Side-chain replacements in a minibinder against a DUF4058 domain-containing protein

Target, a DUF4058 domain-containing protein from Oscillatoriales (possibly one domain of it): MPSPFPGMDPYLEHPDFWQETHNRLIVAIAESILVEIDLLRRGEAMPILNNSIQSDYRVLISRSNRRPLAELYAFNLPDSLPIFLLPLREEDVEPIVNLQELLTGVYDRAGYDYRIDYHRDPIPSLSEQNLIWAKELLQSIE

Starting minibinder, 91 residues: SPEEEIVPLSDEEWDKQEAAFDDDVDDDDEKVYIQLVKIDPAKGTGTFGQLQIVDRPDGSTTVLLLAGKFTQPDPNDPNKVTLEFTPVKLQ

Modelled complex:
């Protein structure tokens, strides 16, 4: 039922899944701390800062009045997803966001365990080291 | 809850929303940005999803959702990116 992977699932990077997974995680963060989401507005995209950091994934958190300062959580495919504080208004208590738990919920709601064929190699292709790591984890589900 | 999909807004939906909300968000409003980013360093491309949290003077909070792709044609200049983004909705 849950993903066989302890962190990000490399099968979710498939072009058929990735945009959905990515967007559902972003919505899950908003739902974990907010009562209402206004999905009907165009927002300002923040530029991506510090592209010299080599990682598969990033979480980047910033305030508009403190640019260019940002919190960066960089992680790779085998890593656990980060836990971070969400910087709401400066006078508010900052809630803790557990991105790994949110991803587990996204998997369940999207039914990815029924939609992923773990008997095929993932697309896009993994490095040799990551493919070995993935195959070892997948042996437990046969 | 039923399976949900996040899909792009149509041009008609976008125009309707702009007409309804054109003056609601002030440039002076404090905003918090949260980006989730996936990077393909071999290609200099990636995807991002963004929440924009805006606390308004009347005490209300607005959350805006964006989805997008980026290309960084010059890896030595992090401010030179091409963004392709699509406003999205839950379906």
């Amino acid at each position: 039922m849950p993903s066989p992977f302890p962190g990000m699932d490399p099968y979710l990077e498939h072009p058929d899944f990735w945009q959905e997974t990515h967007n559902r995680l972003i919505v899950a963060i908003a739902e974990s701390i907010l009562v209402e989401i206004d999905l009907l507005r165009r927002g300002e995209a923040m530029p991506i800062l510090n592209n010299s950091i080599q990682s598969d994934y990033r979480v980047l958190i910033s305030r508009s009045n403190r640019r260019p300062l940002a919190e960066l959580y960089a992680f790779n495919l085998p890593d656990s997803l980060p836990i971070f504080l969400l910087p709401l208004r400066e006078e508010d208590v900052e809630p803790i966001v557990n991105l790994q738990e949110l991803l587990t919920g996204v998997y369940d709601r999207a039914g990815y365990d029924y939609r992923i064929d773990y008997h095929r190699d993932p697309i896009p292709s993994l490095s040799e080291q990551n493919l070995i790591w993935a195959k070892e984890l997948l042996q437990s589900i046969e | 809850s039923p399976e949900e999909e996040i899909v792009p807004l149509s041009d008609e939906e976008w125009d309707k929303q702009e007409a309804a909300f054109d003056d609601d968000v002030d440039d002076d409003d404090e905003k918090v940005y949260i980006q989730l980013v996936k990077i393909d360093p071999a290609k200099g491309t990636g995807t991002f999803g963004q929440l924009q949290i805006v606390d308004r003077p009347d005490g209300s909070t607005t959350v805006l959702l964006l989805a997008g792709k980026f290309t960084q044609p010059d890896p030595n200049d992090p401010n030179k990116v091409t963004l392709e983004f699509t406003p999205v909705k839950l379906q």

In the starting model, the binder's second strand pairs with the target strand around Arg58 to Ser62. Binder side chains also meet the target helix bearing His22, Ile26 and Ile29, and the loop from Leu40 to Met46. All structures and outcomes here are computed, and none has been measured. Each step modifies the current lead, initially the starting design, and is compared with it.

Step 1 combines E3F and L36R. Binder Glu3 only grazes target Arg24 and Arg109, whereas Leu36 rests against target His22, Leu25, Ile26 and Ile29 and hydrogen-bonds to His22 through its backbone. The pair is predicted to weaken binding and is dropped. No reliable pose emerges. A charge in that largely hydrophobic patch is the likelier cause, although neither replacement is tested alone.

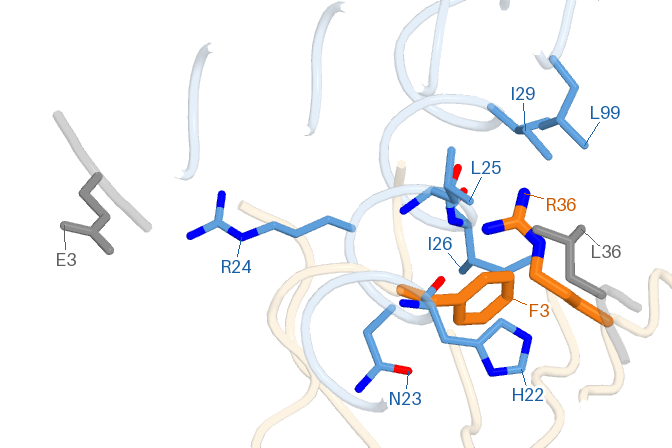
L36R and E3F laid onto the earlier pose near target His22, Arg24 and Ile26, with old side chains gray, new ones orange and target residues blue. Here and below, any dashes link polar atoms that lie close in one sampled model; the text follows the consensus of the predictions, so the two can differ.

Step 2 introduces I39D and Q52E. Binder Ile39 pairs its backbone with target Asp56 and leans on Arg58, while Gln52 hydrogen-bonds to the backbone of target Glu44. The variant ranks lower and is discarded. Its placement is uncertain, but an aspartate beside Asp56 could be repelled, and aspartate generally suits strands poorly.

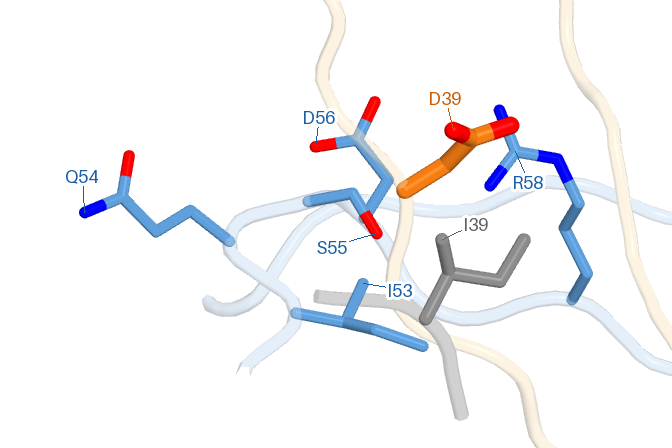
I39D with target Ser55, Asp56 and Arg58.

Step 3 makes Y33R, F48H and K89E. Binder Tyr33 hydrogen-bonds to target Glu44 and Arg67, touches Met46 and Ser64, and pairs its backbone with Ser62. Binder Phe48 brushes target His22, and Lys89 has no steady partner. Affinity is expected to fall, so the lead stands. The complex cannot be modelled with confidence, and the blame cannot be divided among the replacements.

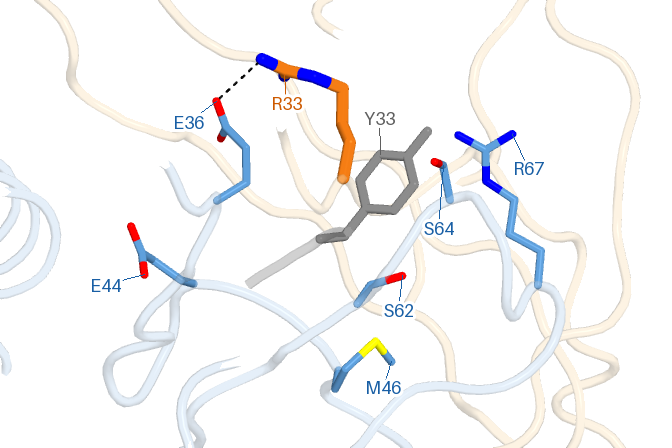
Y33R with target Glu44, Met46, Ser62 and Arg67.

Step 4 pairs G49E with F70N. The backbone of binder Gly49 hydrogen-bonds to target His22, and Phe70 makes no lasting target contact. This combination is predicted to weaken binding and is set aside. No dependable pose is found. A glutamate may crowd the target helix where glycine allows a close approach, or losing the phenylalanine may loosen the binder's fold.

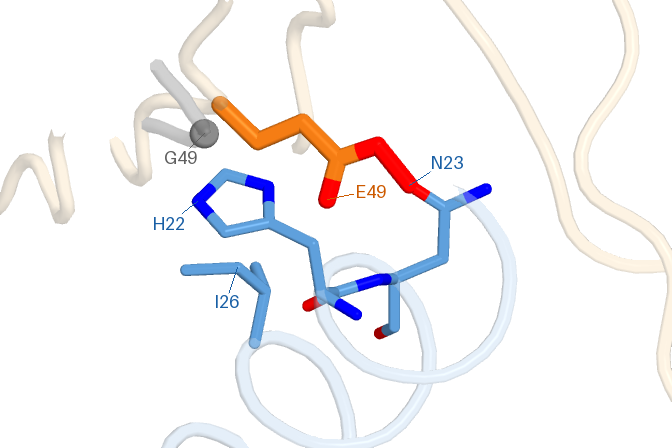
G49E with target His22, Asn23 and Ile26.

Step 5 tests I39L and Q50K. Binder Ile39 lies along target Asp56 and Arg58, and Gln50 hydrogen-bonds to the backbone of target Glu44 and Met46. The result ranks lower and is not kept. With the docking unresolved, one possibility is that lysine cannot reproduce the amide's hydrogen bonds. Another is that leucine supports the strand less well than the β-branched isoleucine.

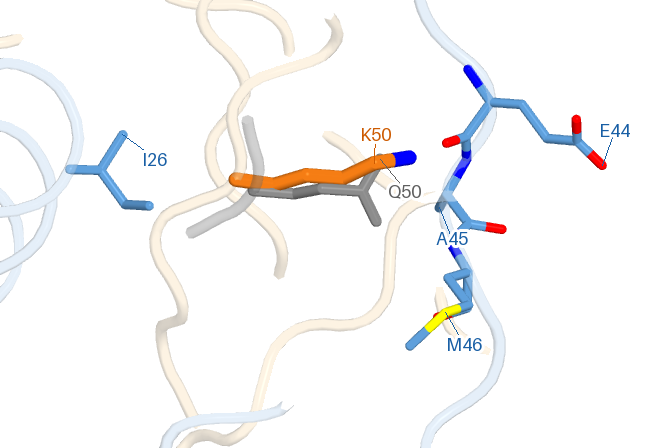
Q50K laid onto the earlier pose, with target Glu44, Ala45 and Met46.

Step 6 is the single replacement F48S, at a binder residue that only skims target His22. It is expected to reduce affinity and is rejected. The model no longer settles on a pose, which so faint a contact does not explain. The ring may instead help hold the binder's structure together.

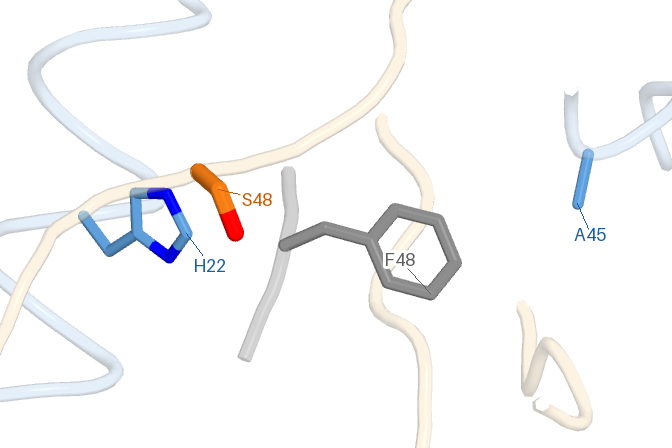
F48S laid onto the earlier pose, with target His22 and Ala45.

Step 7 combines Y33H and K38L. Binder Tyr33 bridges target Glu44 and Arg67, while Lys38 forms a salt bridge with target Glu13 and lies against Trp18 and Tyr57. Predicted binding weakens, and the lead is unchanged. No trustworthy pose results. Leucine cannot pair with Glu13, which may matter, though the histidine could also contribute.

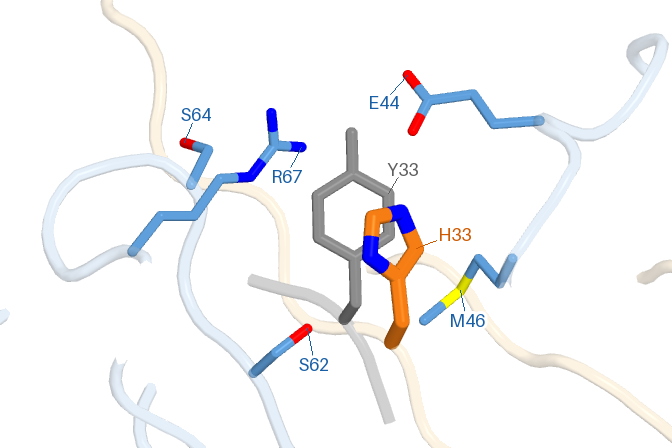
Y33H with target Glu44, Met46, Ser62 and Arg67.

Step 8, Q50N, shortens the binder side chain that hydrogen-bonds to the backbone of target Glu44 and Met46. The variant ranks lower and is dropped. Its binding mode is unclear. Since asparagine retains the amide, reach appears to matter in this pose as well as chemistry.

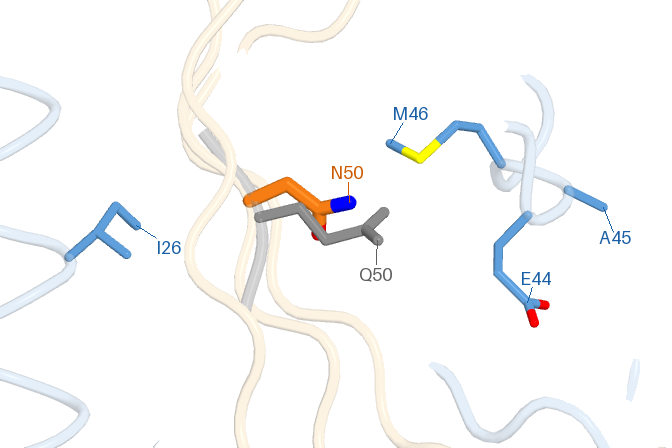
Q50N with target Glu44, Ala45 and Met46.

Step 9 brings together W14Y, L36Y and K38V. Binder Trp14 lies on target Arg42, Leu36 occupies the patch around target Ile26, and Lys38 pairs with target Glu13. The set is expected to reduce affinity and is abandoned. The binder cannot be placed reliably. Tyrosine may be too bulky for the patch and valine cannot form the salt bridge, but these effects are not separated.

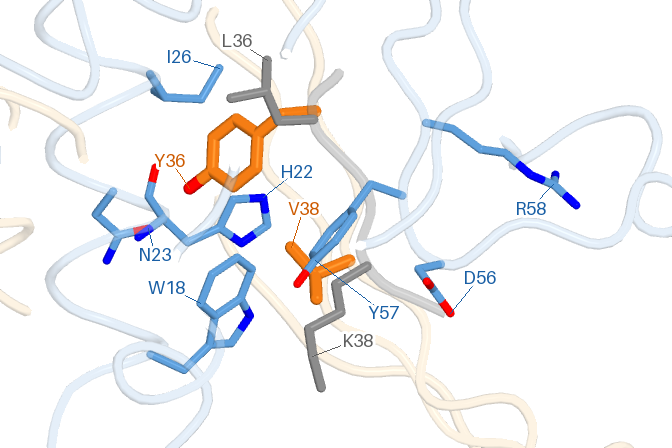
L36Y and K38V laid onto the earlier pose, with target Trp18, His22, Ile26 and Tyr57.

Step 10 is Y33L, at the binder tyrosine that contacts target Glu44, Met46, Ser64 and Arg67. Predicted binding is essentially unchanged, and the starting design remains the current lead. Leucine keeps only the backbone pairing with target Ser62. Elsewhere, binder Trp14 gains target Leu40 and binder Asp55 loses its salt bridge to target Arg89. The tyrosine's side-chain contacts thus seem dispensable, and their loss alone is unlikely to account for steps 3 and 7.

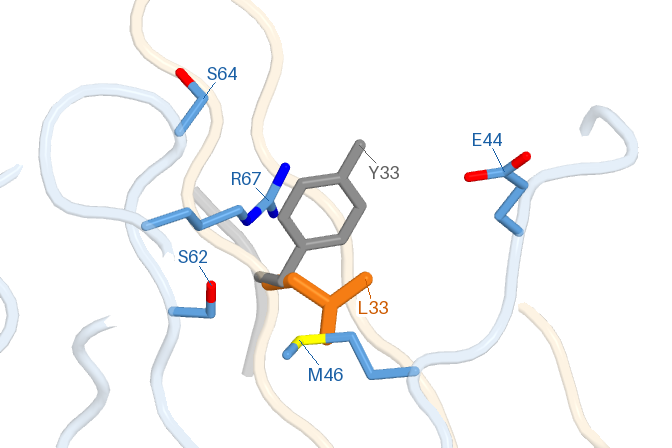
Y33L with target Glu44, Met46, Ser62 and Arg67.

Step 11 introduces E5K and T86V. Binder Glu5 has marginal contact with target Arg24, and Thr86 has no steady partner. The pair is predicted to strengthen binding and becomes the current lead. The pose shifts: Lys5 pairs its backbone with target Leu72, and Val86 meets target Gln19. Binder Glu4 now sits by target Glu71 and Tyr73, and Ile6 moves from target Asn23 to Leu69, while contacts to target Arg41 and Arg63 are lost. The new strand pairing plausibly helps, although neither replacement can be credited alone.

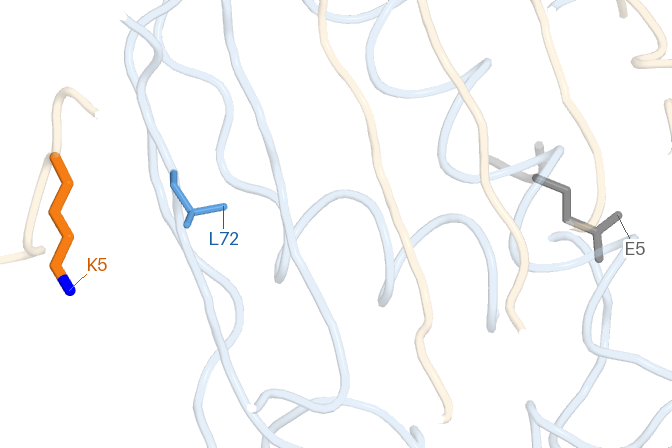
E5K with target Leu72, the old binder laid onto the new pose.

Step 12 makes D55Y and P78L. Binder Asp55 rests on target Arg89, and Pro78 scarcely reaches target Asn50. The variant ranks about level with the lead and is not adopted. Tyr55 hydrogen-bonds to the backbone of target Pro87 and covers Leu88 and Arg89, while Leu78 meets target Leu49, Asn50 and Asn51. However, the pose shifts, returning the binder's N-terminal segment to target Asn23 and Arg24 and breaking the pairing with Leu72. Gains and losses may cancel.

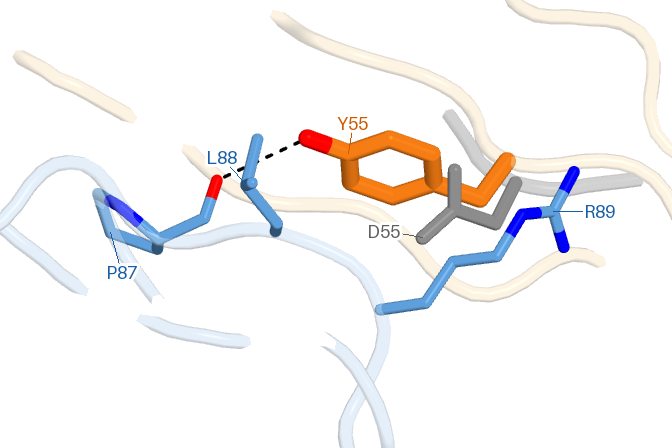
D55Y with target Pro87, Leu88 and Arg89.

Step 13, F85L, replaces a binder ring that lies against target Arg42. Affinity is expected to drop, and the phenylalanine stays. Leucine hardly reaches Arg42, and the N-terminal segment again leaves target Leu72 for Asn23 and Arg24. The smaller side chain probably supports the target loop less well, with no new leucine contact to compensate.

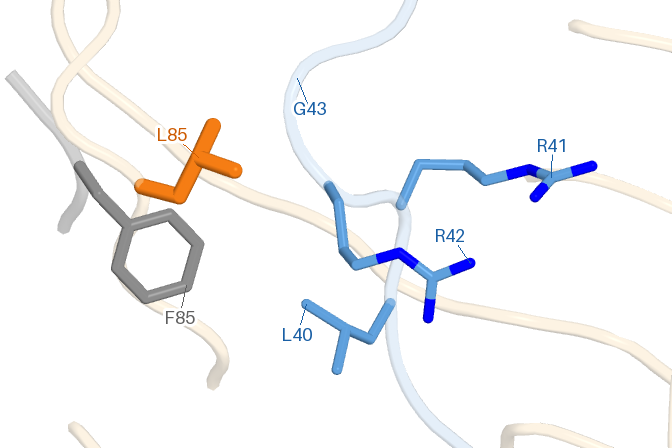
F85L with target Leu40, Arg41, Arg42 and Gly43.

Step 14 is L36H, at the binder leucine that sits against target His22, Leu25 and Ile26. It is predicted to weaken binding sharply and is rejected. No credible pose remains. This isolates a position also changed in steps 1 and 9, and together the arginine, tyrosine and histidine variants suggest a need for a compact, nonpolar side chain.

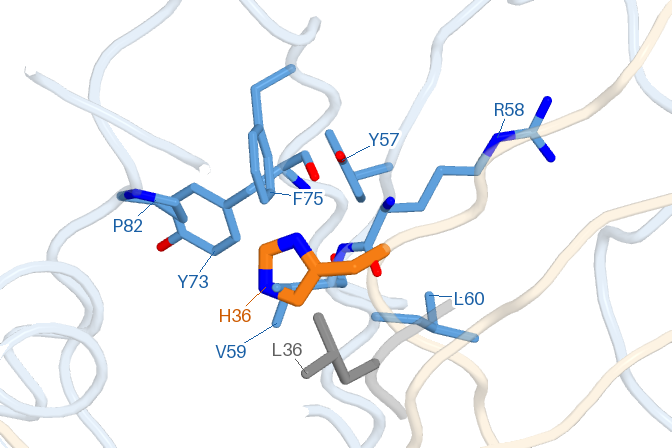
L36H laid onto the earlier pose, with target Tyr57, Arg58, Val59 and Leu60.

Step 15 is E4P. Binder Glu4 touches target Glu71 and Tyr73, placing like charges close together. The variant ranks far higher and becomes the current lead. Proline keeps both contacts without the charge. Binder Ser1, Pro2 and Lys16 gain target Ile83, Leu81 and Met46, respectively, while some contacts to target His22, Leu40 and Arg41 lapse. Relief of repulsion is a likely reason, and proline's rigidity may also help the N-terminus settle.

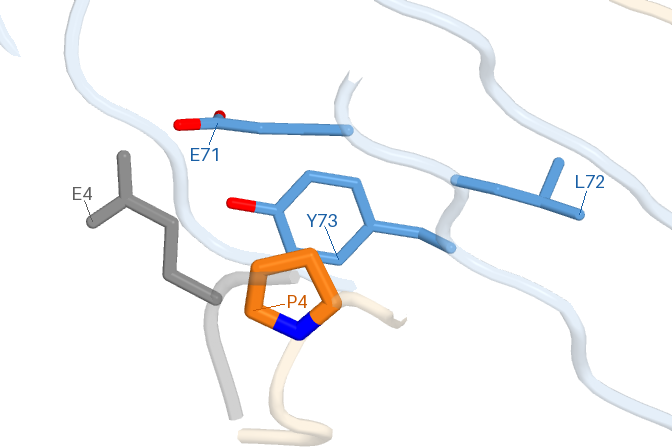
E4P with target Glu71, Leu72 and Tyr73.

Step 16, K16Y, alters a binder helix residue resting on target Met46. No appreciable change in affinity is expected, so lysine is retained. Tyrosine makes the same contact, and binder Ala20 adds a backbone hydrogen bond to target Glu44. Either a ring or lysine's aliphatic stem seems adequate against the methionine.

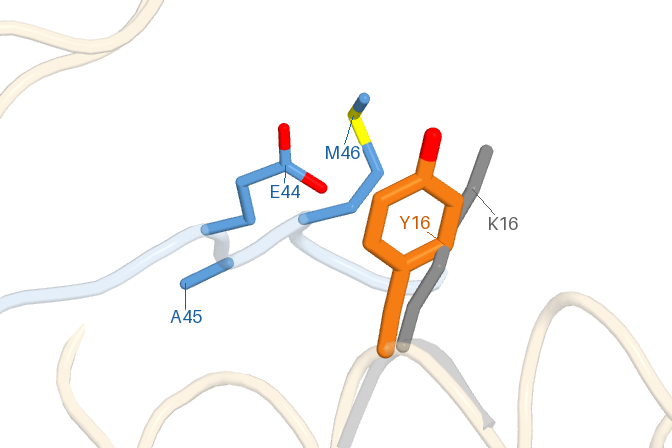
K16Y with target Glu44, Ala45 and Met46.

Step 17 combines L65F and F85K. Binder Leu65 nestles among target Ile26, Ala30, Ile37 and Leu39, and Phe85 now lies on target Ala45. Together they are predicted to weaken binding and are dropped. Phe65 keeps Ile26 but trades the rest for target Asn23 and Leu40, and Lys85 only brushes target Arg42. Despite some gains nearby, binder Leu51 loses target Ala30 and Leu90 loses target Val27. The ring may fit the hydrophobic site poorly, though step 13 suggests that removing Phe85 could suffice.

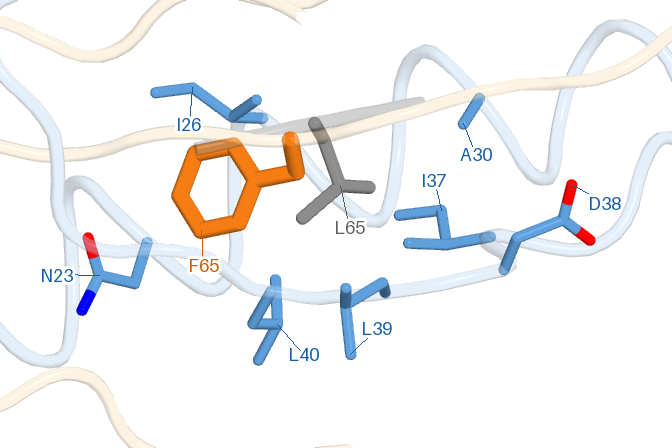
L65F with target Asn23, Ile26, Ala30, Ile37 and Leu40.

Step 18 is A67T, where the binder alanine lies just within reach of target Asn23 and Ile26. It ranks about the same and is not carried forward. Threonine touches and hydrogen-bonds to Asn23, while binder Leu9 loses target Ile48. The new bond may do little more than replace bonds to water.

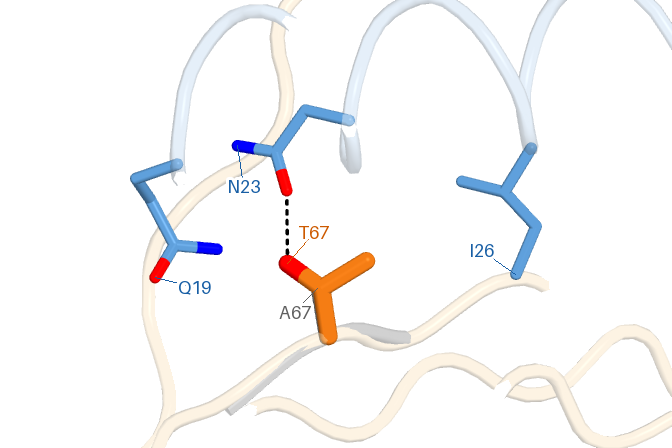
A67T with target Gln19, Asn23 and Ile26.

Step 19 makes P41L, Q52E and L64K. Binder Pro41 grazes target Asp56, Gln52 now lacks a steady partner, and Leu64 contacts target Asp38 and Leu40. The set is expected to enhance affinity and becomes the current lead. Leu41 reaches target Gln54, Glu52 remains unengaged, and Lys64 keeps only Leu40. Binder Val81 also loses target Met46. The added leucine contact may help, but these contacts do not clearly explain the gain or assign it to one replacement. Q52E, part of the unsuccessful step 2, is at least tolerated in this setting.

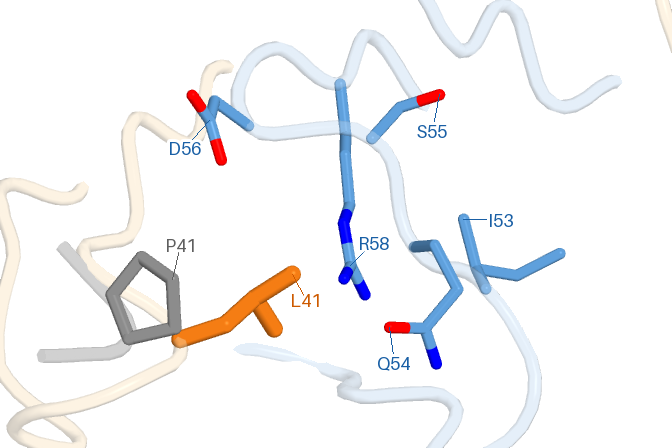
P41L with target Gln54, Ser55 and Asp56.

This design is the best overall, carrying E4P, E5K, P41L, Q52E, L64K and T86V. It ranks far above the start, and its interface is predicted with confidence.

Final minibinder: SPEPKIVPLSDEEWDKQEAAFDDDVDDDDEKVYIQLVKIDLAKGTGTFGQLEIVDRPDGSTTVKLLAGKFTQPDPNDPNKVTLEFVPVKLQ

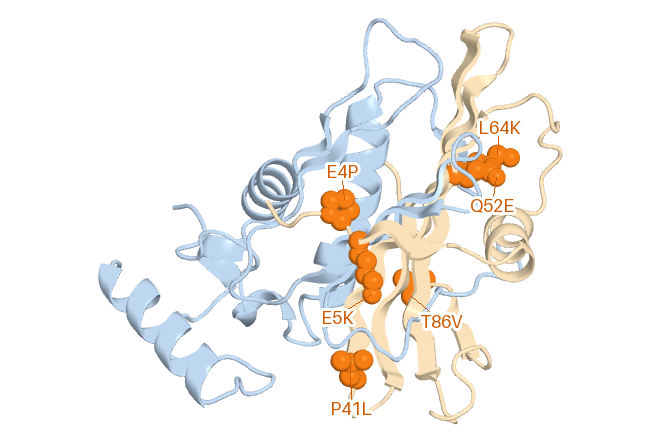
The whole final complex, with the target pale blue, the binder pale orange and side chains that differ from the start as orange spheres.

The predictions favor a binder that pairs backbones with several target strands: binder residues 31 to 39 along target Asp56 to Ser64, residues 5 to 9 along target Pro68 to Leu72, and residues 63 and 65 along target Glu36 to Leu40. Aliphatic side chains cover the target helix around Ile26, Ile29 and Ala30, supplied by binder Leu36, Leu51 and Leu65, with the clearest evidence at position 36. Phenylalanine is favored at binder positions 48 and 85, both of which end up against the target loop around Ala45. Beside target Glu71 and Tyr73, uncharged proline at position 4 is strongly preferred to glutamate.

Binder Lys38, paired with target Glu13, and Gly49, beside target His22, are prudent to keep, although they were changed only in combination. Gln50 is preferred to asparagine in the starting pose, while positions 16, 33 and 67 each accept an alternative. The models argue against polar or bulky residues at position 36, smaller side chains at 48 and 85, and an acid facing target Glu71. Extra contacts alone, especially those that come with a loss of strand pairing, are not reliably predicted to strengthen binding.